# An antibody Fv against an ABM domain protein

The starting design was an antibody Fv set against a largely helical surface of an ABM domain-containing protein from Sphingomonadales. All structures and binding changes described here were predicted by computation, and none was checked by measurement.

Target sequence: MISTIVRFKLAPGETHEEALEEIKKTIPIYQAAAPALIRKAIHLDAEAGVGRSIYLWADRASAEAFFARASEMIKAKTGHAPDVEYLDCDIVVDNQSGDVIFN

Starting design: VH: EVQLVQSGPELKKPGASVKVSCKASGYTFTKDNMNWVRQAPGQGLEWMGWIHTKTGYPTYADDFKGRFVFSLDTSVSTAYLQISSLKAEDTAVYYCERESDDGNWGQGTLVTVSS VL: DIQVTQSPSSLSASVGDRVTITCITSTDDWILVNWYQQKPGKVPKLLISGDTHLQPGVPSRFSGSGSGTDFTLTISSLQPEDVATYYCLQMDFLIDTFGQGTKVEIK

Structure prediction before any mutation:
């Protein structure tokens, strides 16, 4: 398993509500990335004009493939490529499933 | 000059398998992804999916999940499409297409499936 | 199941006519649209990428535009060499989808 931390810019002057409505339109895309994409959490900071998403992926290859296309589309739409950080997961504790995964 | 050169036409019986190759030249193979596109005789273009050439990770359109397998050999800059359990409805021209601003296409490979 | 509807399915026009082909996308956000030309017996050719970017060597009579789910390819003055089938491609992060195609003929 691998995590990605993705940092991106919001549109200038965009309110939290406007950014949230725009982000909601992407939900079907992330649902379609299952089962490779296990979980995604999205944080928006409208005052700072930035967003941050935390992803959990089944493997590095699936994450790299996704961002190969997603980063290009985000750059084309917003003028800025997102900042993507890849983090190997040494331990995953999942209280909902009751699993603990050691890597 | 960028070129995508595909393998020659195939004549197959139902239930057989086929492997189409797409050899790339004139660019760094792992920098651009490879799409696969199908065109049945007299029909429109049908996007099948793509492969991430850096990692070999494939993504398939819903209708192409199962019998269709994308793969690579990066040592010879070649992408492959394998179709198993061939059906008559698989008769089509199969194109590879470089995912880039330049939009390069292979010449197409006719696969004919007949009894 | 993603649906991309292209219209008309065919058209016939005179040399010099303005021709408009419409692509109705499945969503109005986080997609890009490409346009392709396929002449009879030939491989497809990319004309317009990322909604509006005309490819090198493509005549300036071709243009692309989009609003909401409506994307258009326009040929400002149809020429004999423009006889072809035209396809739009909706691209999202994972999946691309072709329209059905528009066959363009000269009267």
């Amino acid at each position: 398993m691998i995590s990605t931390i993705v940092r991106f810019k919001l549109a200038p002057g965009e309110t939290h509500e406007e950014a949230l409505e725009e982000i909601k339109k992407t939900i079907p895309i992330y649902q379609a990335a299952a089962p490779a994409l296990i979980r995604k959490a999205i944080h928006l900071d409208a005052e700072a004009g930035v967003g941050r998403s935390i992803y959990l992926w089944a493997d590095r290859a699936s994450a790299e493939a996704f961002f190969a296309r997603a980063s290009e589309m985000i750059k084309a739409k917003t003028g800025h490529a997102p900042d993507v950080e890849y983090l190997d997961c040494d331990i995953v504790v999942d209280n909902q499933s009751g699993d603990v995964i050691f890597n | 000059e960028v070129q995508l050169v595909q393998s020659g036409p195939e004549l197959k019986k139902p239930g057989a398998s086929v492997k189409v190759s797409c050899k790339a030249s004139g660019y760094t193979f792992t920098k651009d992804n490879m799409n696969w596109v199908r065109q049945a005789p007299g029909q429109g273009l049908e996007w099948m999916g793509w492969i991430h050439t850096k990692t070999g990770y494939p993504t398939y359109a819903d209708d192409f999940k199962g019998r269709f397998v994308f793969s690579l050999d990066t040592s010879v800059s070649t992408a492959y499409l394998q179709i198993s359990s061939l059906k008559a409805e698989d008769t089509a021209v199969y194109y590879c297409e470089r995912e880039s601003d330049d939009g390069n296409w292979g010449q197409g490979t006719l696969v004919t499936v007949s009894s | 199941d993603i649906q991309v509807t292209q219209s008309p399915s065919s058209l016939s026009a005179s040399v010099g006519d303005r021709v408009t082909i419409t692509c109705i996308t499945s969503t109005d956000d986080w997609i890009l649209v490409n346009w392709y030309q396929q002449k009879p017996g030939k491989v497809p050719k990319l004309l317009i990428s990322g909604d509006t970017h005309l490819q090198p060597g493509v005549p300036s009579r071709f243009s692309g535009s989009g609003s909401g789910t409506d994307f258009t390819l326009t040929i400002s003055s149809l020429q004999p060499e423009d006889v072809a089938t035209y396809y739009c491609l909706q691209m999202d992060f994972l999946i691309d989808t072709f329209g059905q195609g528009t066959k363009v003929e000269i009267k």

HC and LC denote the binder's heavy and light chains, each numbered sequentially rather than by an antibody scheme.

In CDR-H2, HC W50, H52, T55 and Y57 lay along the target helix running from A61 to R69. In CDR-L3, LC F93 and L94 covered a hydrophobic patch that included target I29, A33, F66 and I74, while CDR-L1 reached target K25 and K77. Between the chains, target R69 formed salt bridges with HC E99 and LC D96.

Each round mutated the best design so far, called the reference, and was compared with it.

## The light chain at target R69

Round 1 made LC H53K + LC D96S. H53 had no consistent contact with the target, and D96 was paired with target R69. The predicted call was that binding went up, and this design became the reference. K53 stayed out of contact, while S96 hydrogen-bonded to R69. The backbones of LC D92, F93 and I95 also bonded to that arginine, replacing a bond from LC L94. A small neutral side chain may have let the loop close around R69, although the two mutations were not separated.

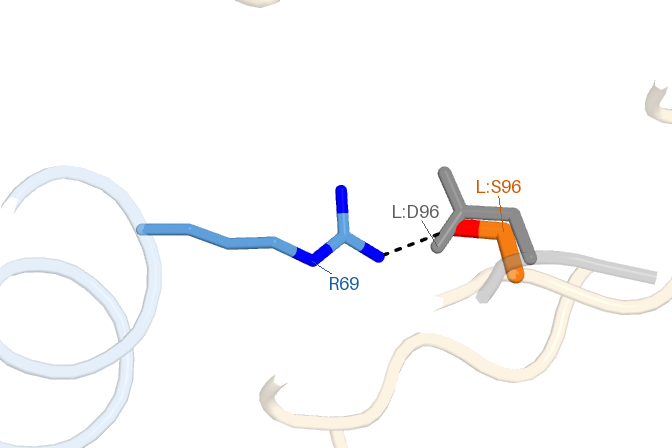
LC D96S beside target R69, with the old side chain in gray, the new one in orange and the target in blue. Here and below, any dashes link polar atoms that lie close in one sampled model; the description keeps to bonds found in a majority of the models.

## CDR-H2 and the target helix

Round 2 combined HC H52Y + LC D92G. H52 had rested against target E64, A65 and A68, and the backbone of D92 had bonded to target R69. By the run's predictions, the pair appeared to compromise binding severely. Both new residues kept those contacts, but HC T55 left target A61 and E64, and LC I95 lost its bond to R69. The larger ring may have displaced its neighbor, or glycine may have loosened CDR-L3.

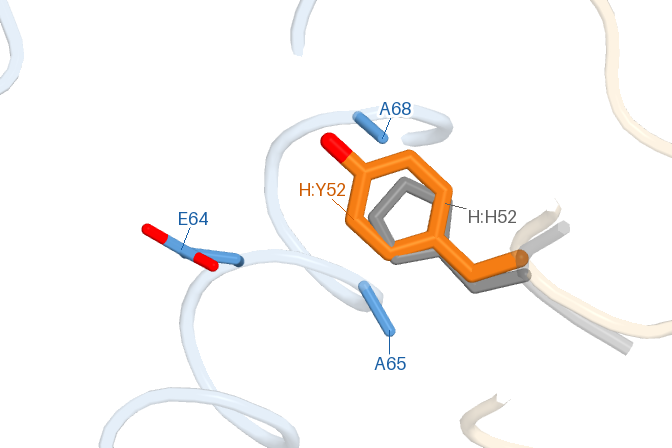
HC H52Y with target E64, A65 and A68.

Round 3 changed the same helix-facing histidine alone, with HC H52W. In predicted binding, this made the design far inferior to the reference. Tryptophan reached the same target residues, yet HC T55 again lost its contacts and HC W50 left target A65. A new salt bridge between LC D51 and target K77 did not compensate. Alanines offer a flat surface, so extra bulk probably held the surrounding loop away.

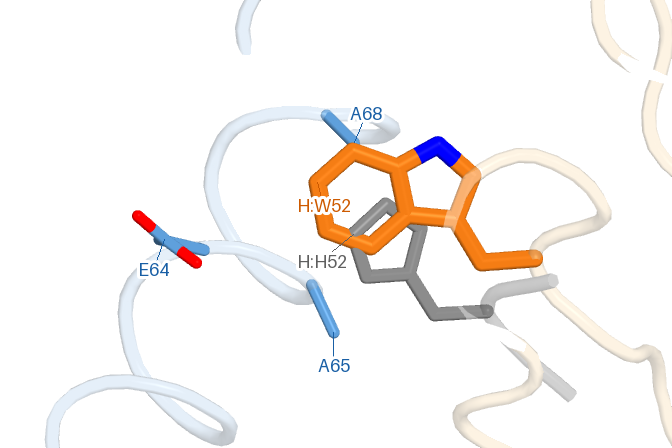
HC H52W with target E64, A65 and A68.

Round 4 tried HC T55I, where threonine had touched target A61 and E64. The computed call was that binding fell sharply. Isoleucine added a contact with target A65, but HC H52 lost target E64 and A68, and LC F93 lost its bond to target R69. Positions 52 and 55 seemed to share a tight space, where enlarging either cost the other its fit.

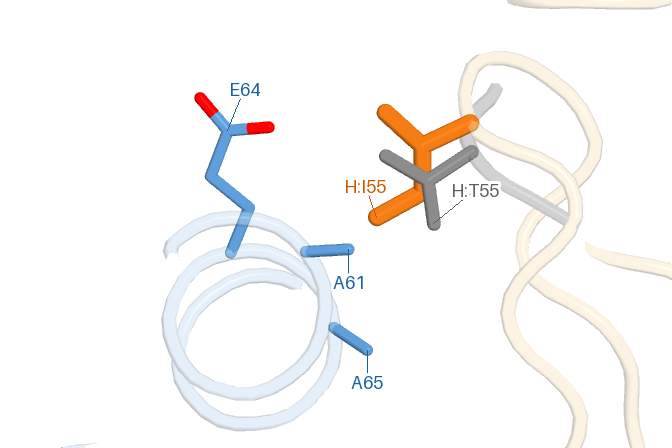
HC T55I with target A61, E64 and A65.

Round 5 paired HC H52I + LC I31G, replacing the histidine on the helix and an isoleucine whose backbone bonded to target K77. According to the run, predicted binding suffered. I52 retained only target A65, HC T55 came away once more, and G31 made no lasting contact. A branched side chain may be a poor substitute for a flat ring here, but the lost K77 bond could also have mattered.

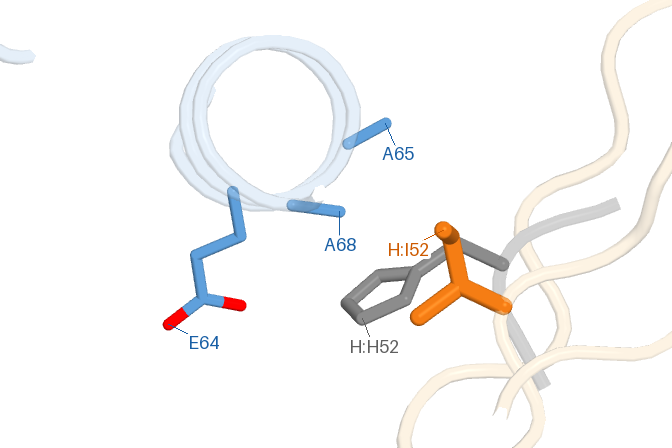
HC H52I with target E64, A65 and A68.

## CDR-L3 and its surroundings

Round 6 made LC D92N, at an aspartate that had engaged target R69 through its backbone. For binding the target, the model rated this superior to the reference, and it was carried forward. Asparagine kept the bond and settled against target I29, and the salt bridge from LC D51 to target K77 appeared. An amide of similar size is easier to place beside a hydrocarbon side chain than a charged carboxylate, which may explain the gain.

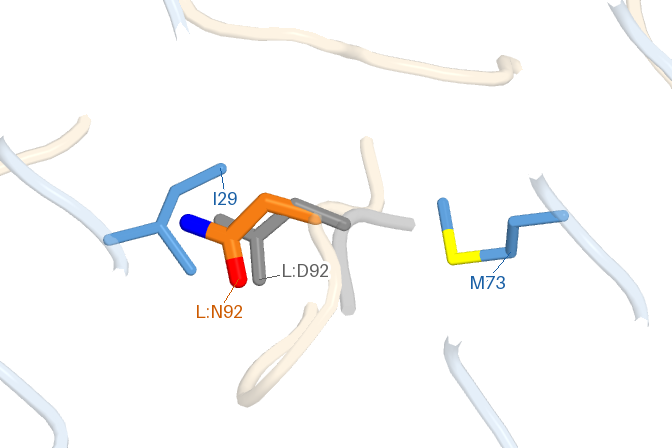
LC D92N with target I29 and M73.

Round 7 combined HC H52Y + LC F93A. H52 lay on the helix, while F93 nestled among target I29, Y30, F66, A70, M73 and I74 and bonded to target R69 through its backbone. The prediction was a steep drop in binding. Alanine reached only F66 and A70, and HC T55 lost its contacts as in round 2. Uncovering the hydrophobic patch was probably costly, though the tyrosine could share the blame.

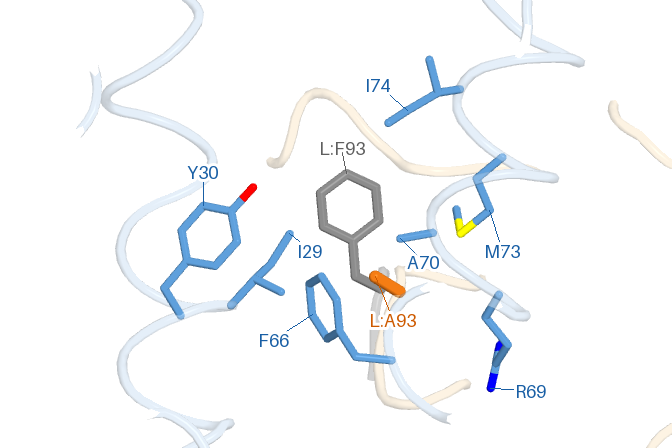
LC F93A with target I29, Y30, F66, R69, A70, M73 and I74.

Round 8 tested LC S96L, replacing the serine hydrogen-bonded to target R69. In the run's computed structures, this appeared to weaken binding. Leucine leaned on the arginine but had no hydroxyl to offer it. The backbone bonds from LC N92 and F93 disappeared too, as did the LC D51 salt bridge. The site seemed to suit a small polar group better than a larger, greasy one.

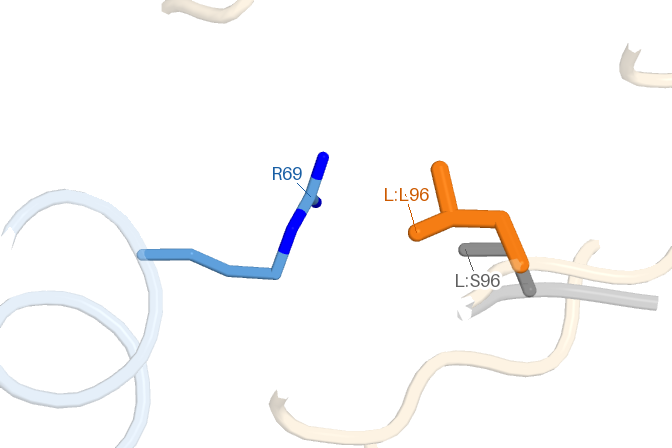
LC S96L beside target R69.

Round 9 made LC I95L + LC S96R. Both old residues had bonded to target R69, I95 through its backbone. The design was expected to bind far less well than the reference. L95 lost touch with the target, R96 brought a positive charge close to R69, and the bonds from LC N92 and F93 were lost. Repulsion between the arginines was a plausible cause, although the leucine was not tested alone.

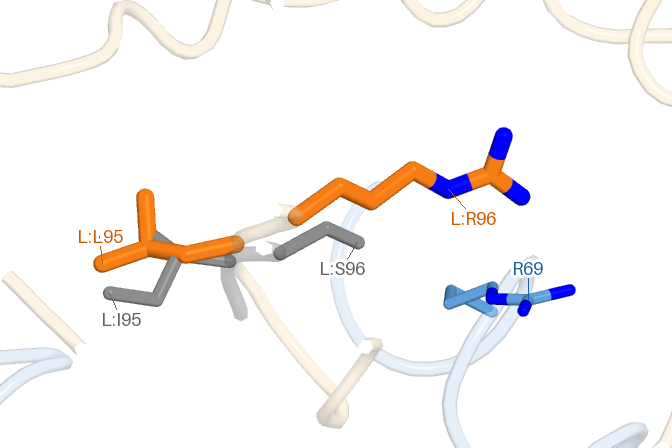
LC I95L + LC S96R beside target R69.

Round 10 tried LC N92M + LC S96Y. N92 had touched target I29, and both residues had bonded to target R69. The modelled call put binding far down. Methionine found no stable contact. Tyrosine still hydrogen-bonded to R69, but the arginine's partners shifted, with HC N35 and LC L94 joining and LC F93 dropping out. A hydroxyl on a bulky ring may not replace serine's, though the loss of N92 clouded that reading.

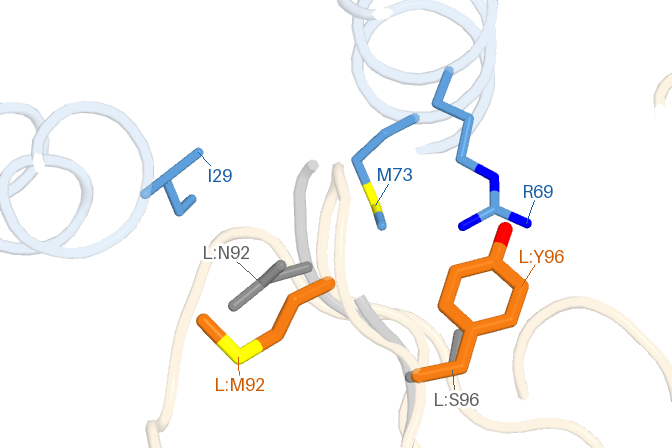
LC N92M + LC S96Y with target I29, R69 and M73.

## Around the rim: CDR-H2, CDR-L1 and CDR-L3

Round 11 introduced HC H52R, where histidine had covered target E64, A65 and A68. Going by the run's predictions, binding was badly compromised. The complex could not be placed with confidence, so there were no contacts to interpret. Arginine might have been expected to pair with E64, but its length and charge may have suited neither the tight space nor nearby target R69.

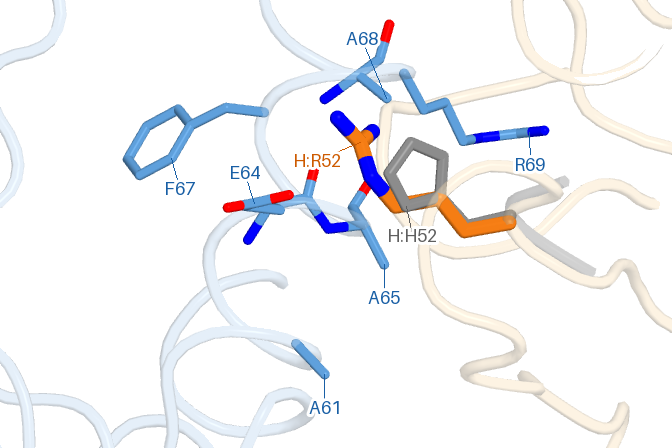
HC H52R, laid onto the earlier design's pose, with target A61, E64, A65, F67, A68 and R69.

Round 12 combined LC D29E + LC L94P. D29 had only grazed target K25 and P28, while L94 lay against target I29, A32, A33 and F66. In terms of predicted binding, the result was far inferior to the reference. E29 touched target K25 and T26 but approached the negative charge of target E22, and P94 kept only the alanines. Proline has less reach and constrains the backbone, so either lost packing or charge repulsion could have been responsible.

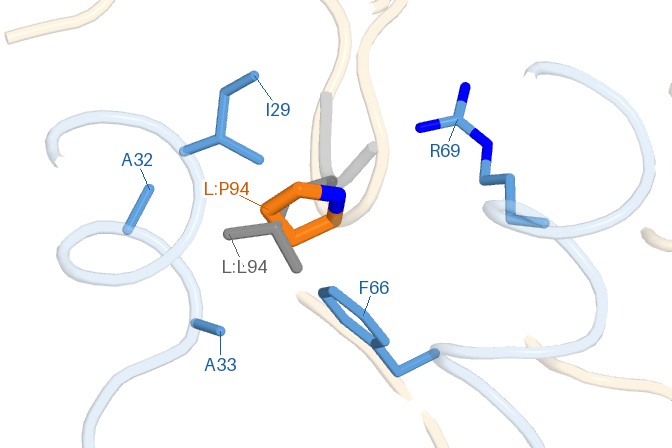
LC L94P with target I29, A32, A33, F66 and R69.

Round 13 made HC Y57S + LC F93P. Y57 had covered target A61, S62 and A65, and F93 had filled the hydrophobic patch. The computed call was a large fall in binding. Serine just brushed A61. Proline lost target Y30 and I74, along with the backbone bond to target R69. Removing an aromatic ring from each chain probably sacrificed too much buried surface, though their shares were unknown.

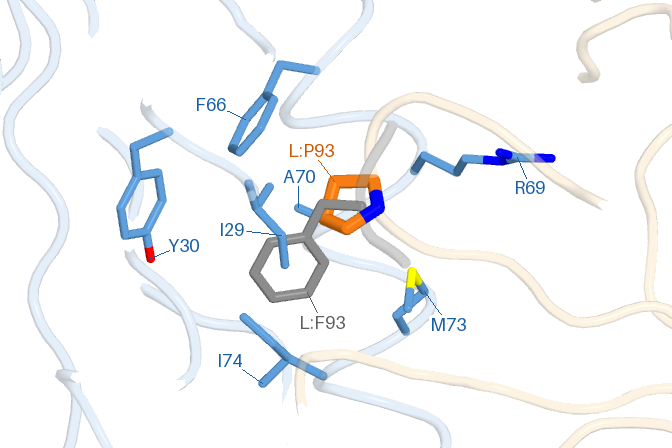
LC F93P with target I29, Y30, F66, R69, A70, M73 and I74.

Round 14 isolated LC D29E, at the aspartate that skimmed target K25 and P28. The run predicted a boost in binding, and this design became the reference. Glutamate rested against P28, while neighboring LC W30 gained contacts with target K25 and M73, including a backbone-to-backbone hydrogen bond with K25. The extra methylene may have helped CDR-L1 seat itself. This also pointed to L94P, alone or in combination, as the liability in round 12.

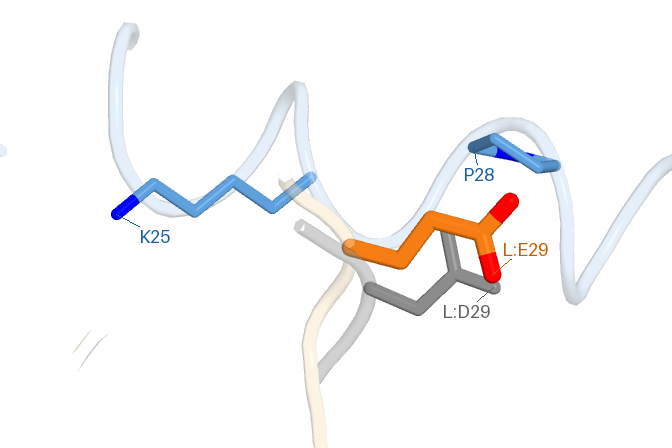
LC D29E with target K25 and P28.

Round 15 tested LC D28Y, where aspartate had lain against target K25 and formed a salt bridge with it. Predicted binding was on par with the reference, so the mutation was not kept. Tyrosine preserved the contact but not the charge pairing. Salt bridges at an interface's edge often contribute little, and a ring along the lysine may have served about as well.

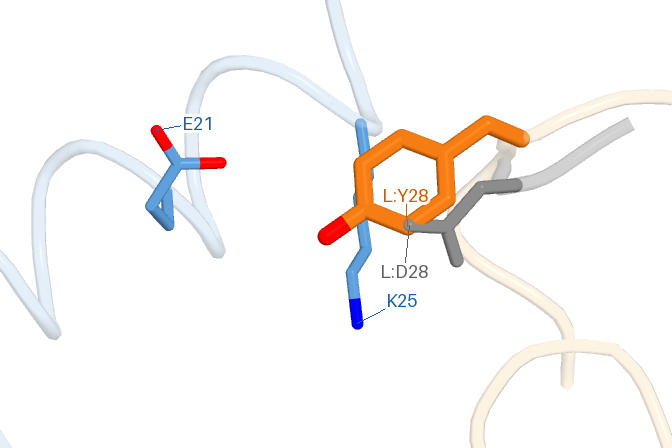
LC D28Y with target E21 and K25.

## The heavy-chain loops and target R69

Round 16 made HC N33V, at a CDR-H1 residue in only marginal contact with target A68 and R69. The predicted call was flat, and the reference stayed. Valine remained peripheral, just reaching A68. LC N92, F93 and I95 lost their backbone bonds to R69, while LC L94 gained one and HC E99 moved against the arginine. The contacts did not explain why this rearrangement was neutral, which cautions against reading too much into any one bond.

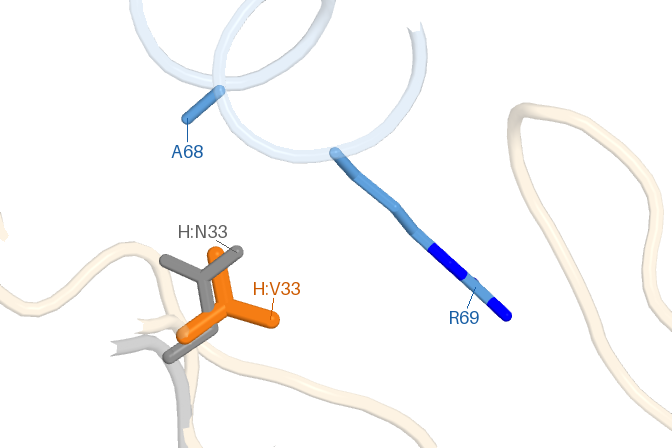
HC N33V with target A68 and R69.

Round 17 paired HC Y57V + LC S96V. The tyrosine had spanned target A61, S62 and A65, and the serine had bonded to target R69. In the run's predictions, the pair appeared to impair binding heavily. V57 no longer reached S62, V96 hardly met R69, and LC I95 lost its backbone bond. Reduced helix coverage and the missing hydroxyl could both have contributed.

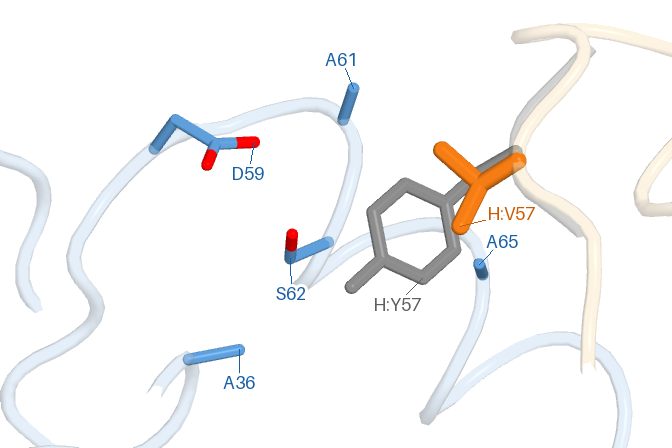
HC Y57V with target A36, D59, A61, S62 and A65.

## What the target wants from a binder

The best design came from round 14 and carried LC D29E + LC H53K + LC D92N + LC D96S. It was predicted to bind far better than the start, with a confidently modelled interface.

Final design: VH: EVQLVQSGPELKKPGASVKVSCKASGYTFTKDNMNWVRQAPGQGLEWMGWIHTKTGYPTYADDFKGRFVFSLDTSVSTAYLQISSLKAEDTAVYYCERESDDGNWGQGTLVTVSS VL: DIQVTQSPSSLSASVGDRVTITCITSTDEWILVNWYQQKPGKVPKLLISGDTKLQPGVPSRFSGSGSGTDFTLTISSLQPEDVATYYCLQMNFLISTFGQGTKVEIK

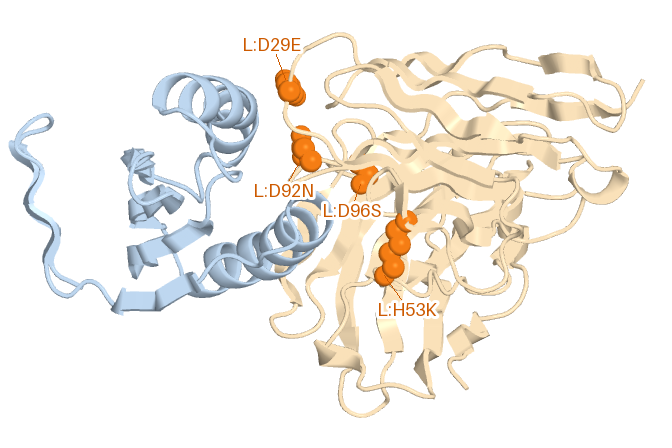
The final complex, with the target in pale blue, the binder in pale orange and side chains that differ from the start as orange spheres.

At target R69, the predictions favored a polar cradle made from HC E99, the CDR-L3 backbone and a small neutral serine at LC 96. Designs with hydrophobic, bulky or positive residues at that position all fared worse. Nearby, uncharged asparagine was preferred to aspartate at LC 92, against target I29.

Over the hydrophobic patch, they favored keeping large nonpolar side chains, LC F93 and L94. Along the helix, they favored compact HC H52 and T55, flanked by aromatic HC W50 and Y57. The evidence for F93, L94 and Y57 came only from paired mutations, and W50 was never varied.

At the rim, glutamate was favored at LC 29, beside LC W30 and its contacts with target K25 and K77, while LC 28 and HC 33 each tolerated a substitution. The main things to avoid, on these predictions, were crowding CDR-H2, placing positive charge near R69, and shrinking the hydrophobic residues of CDR-L3 or replacing them with proline.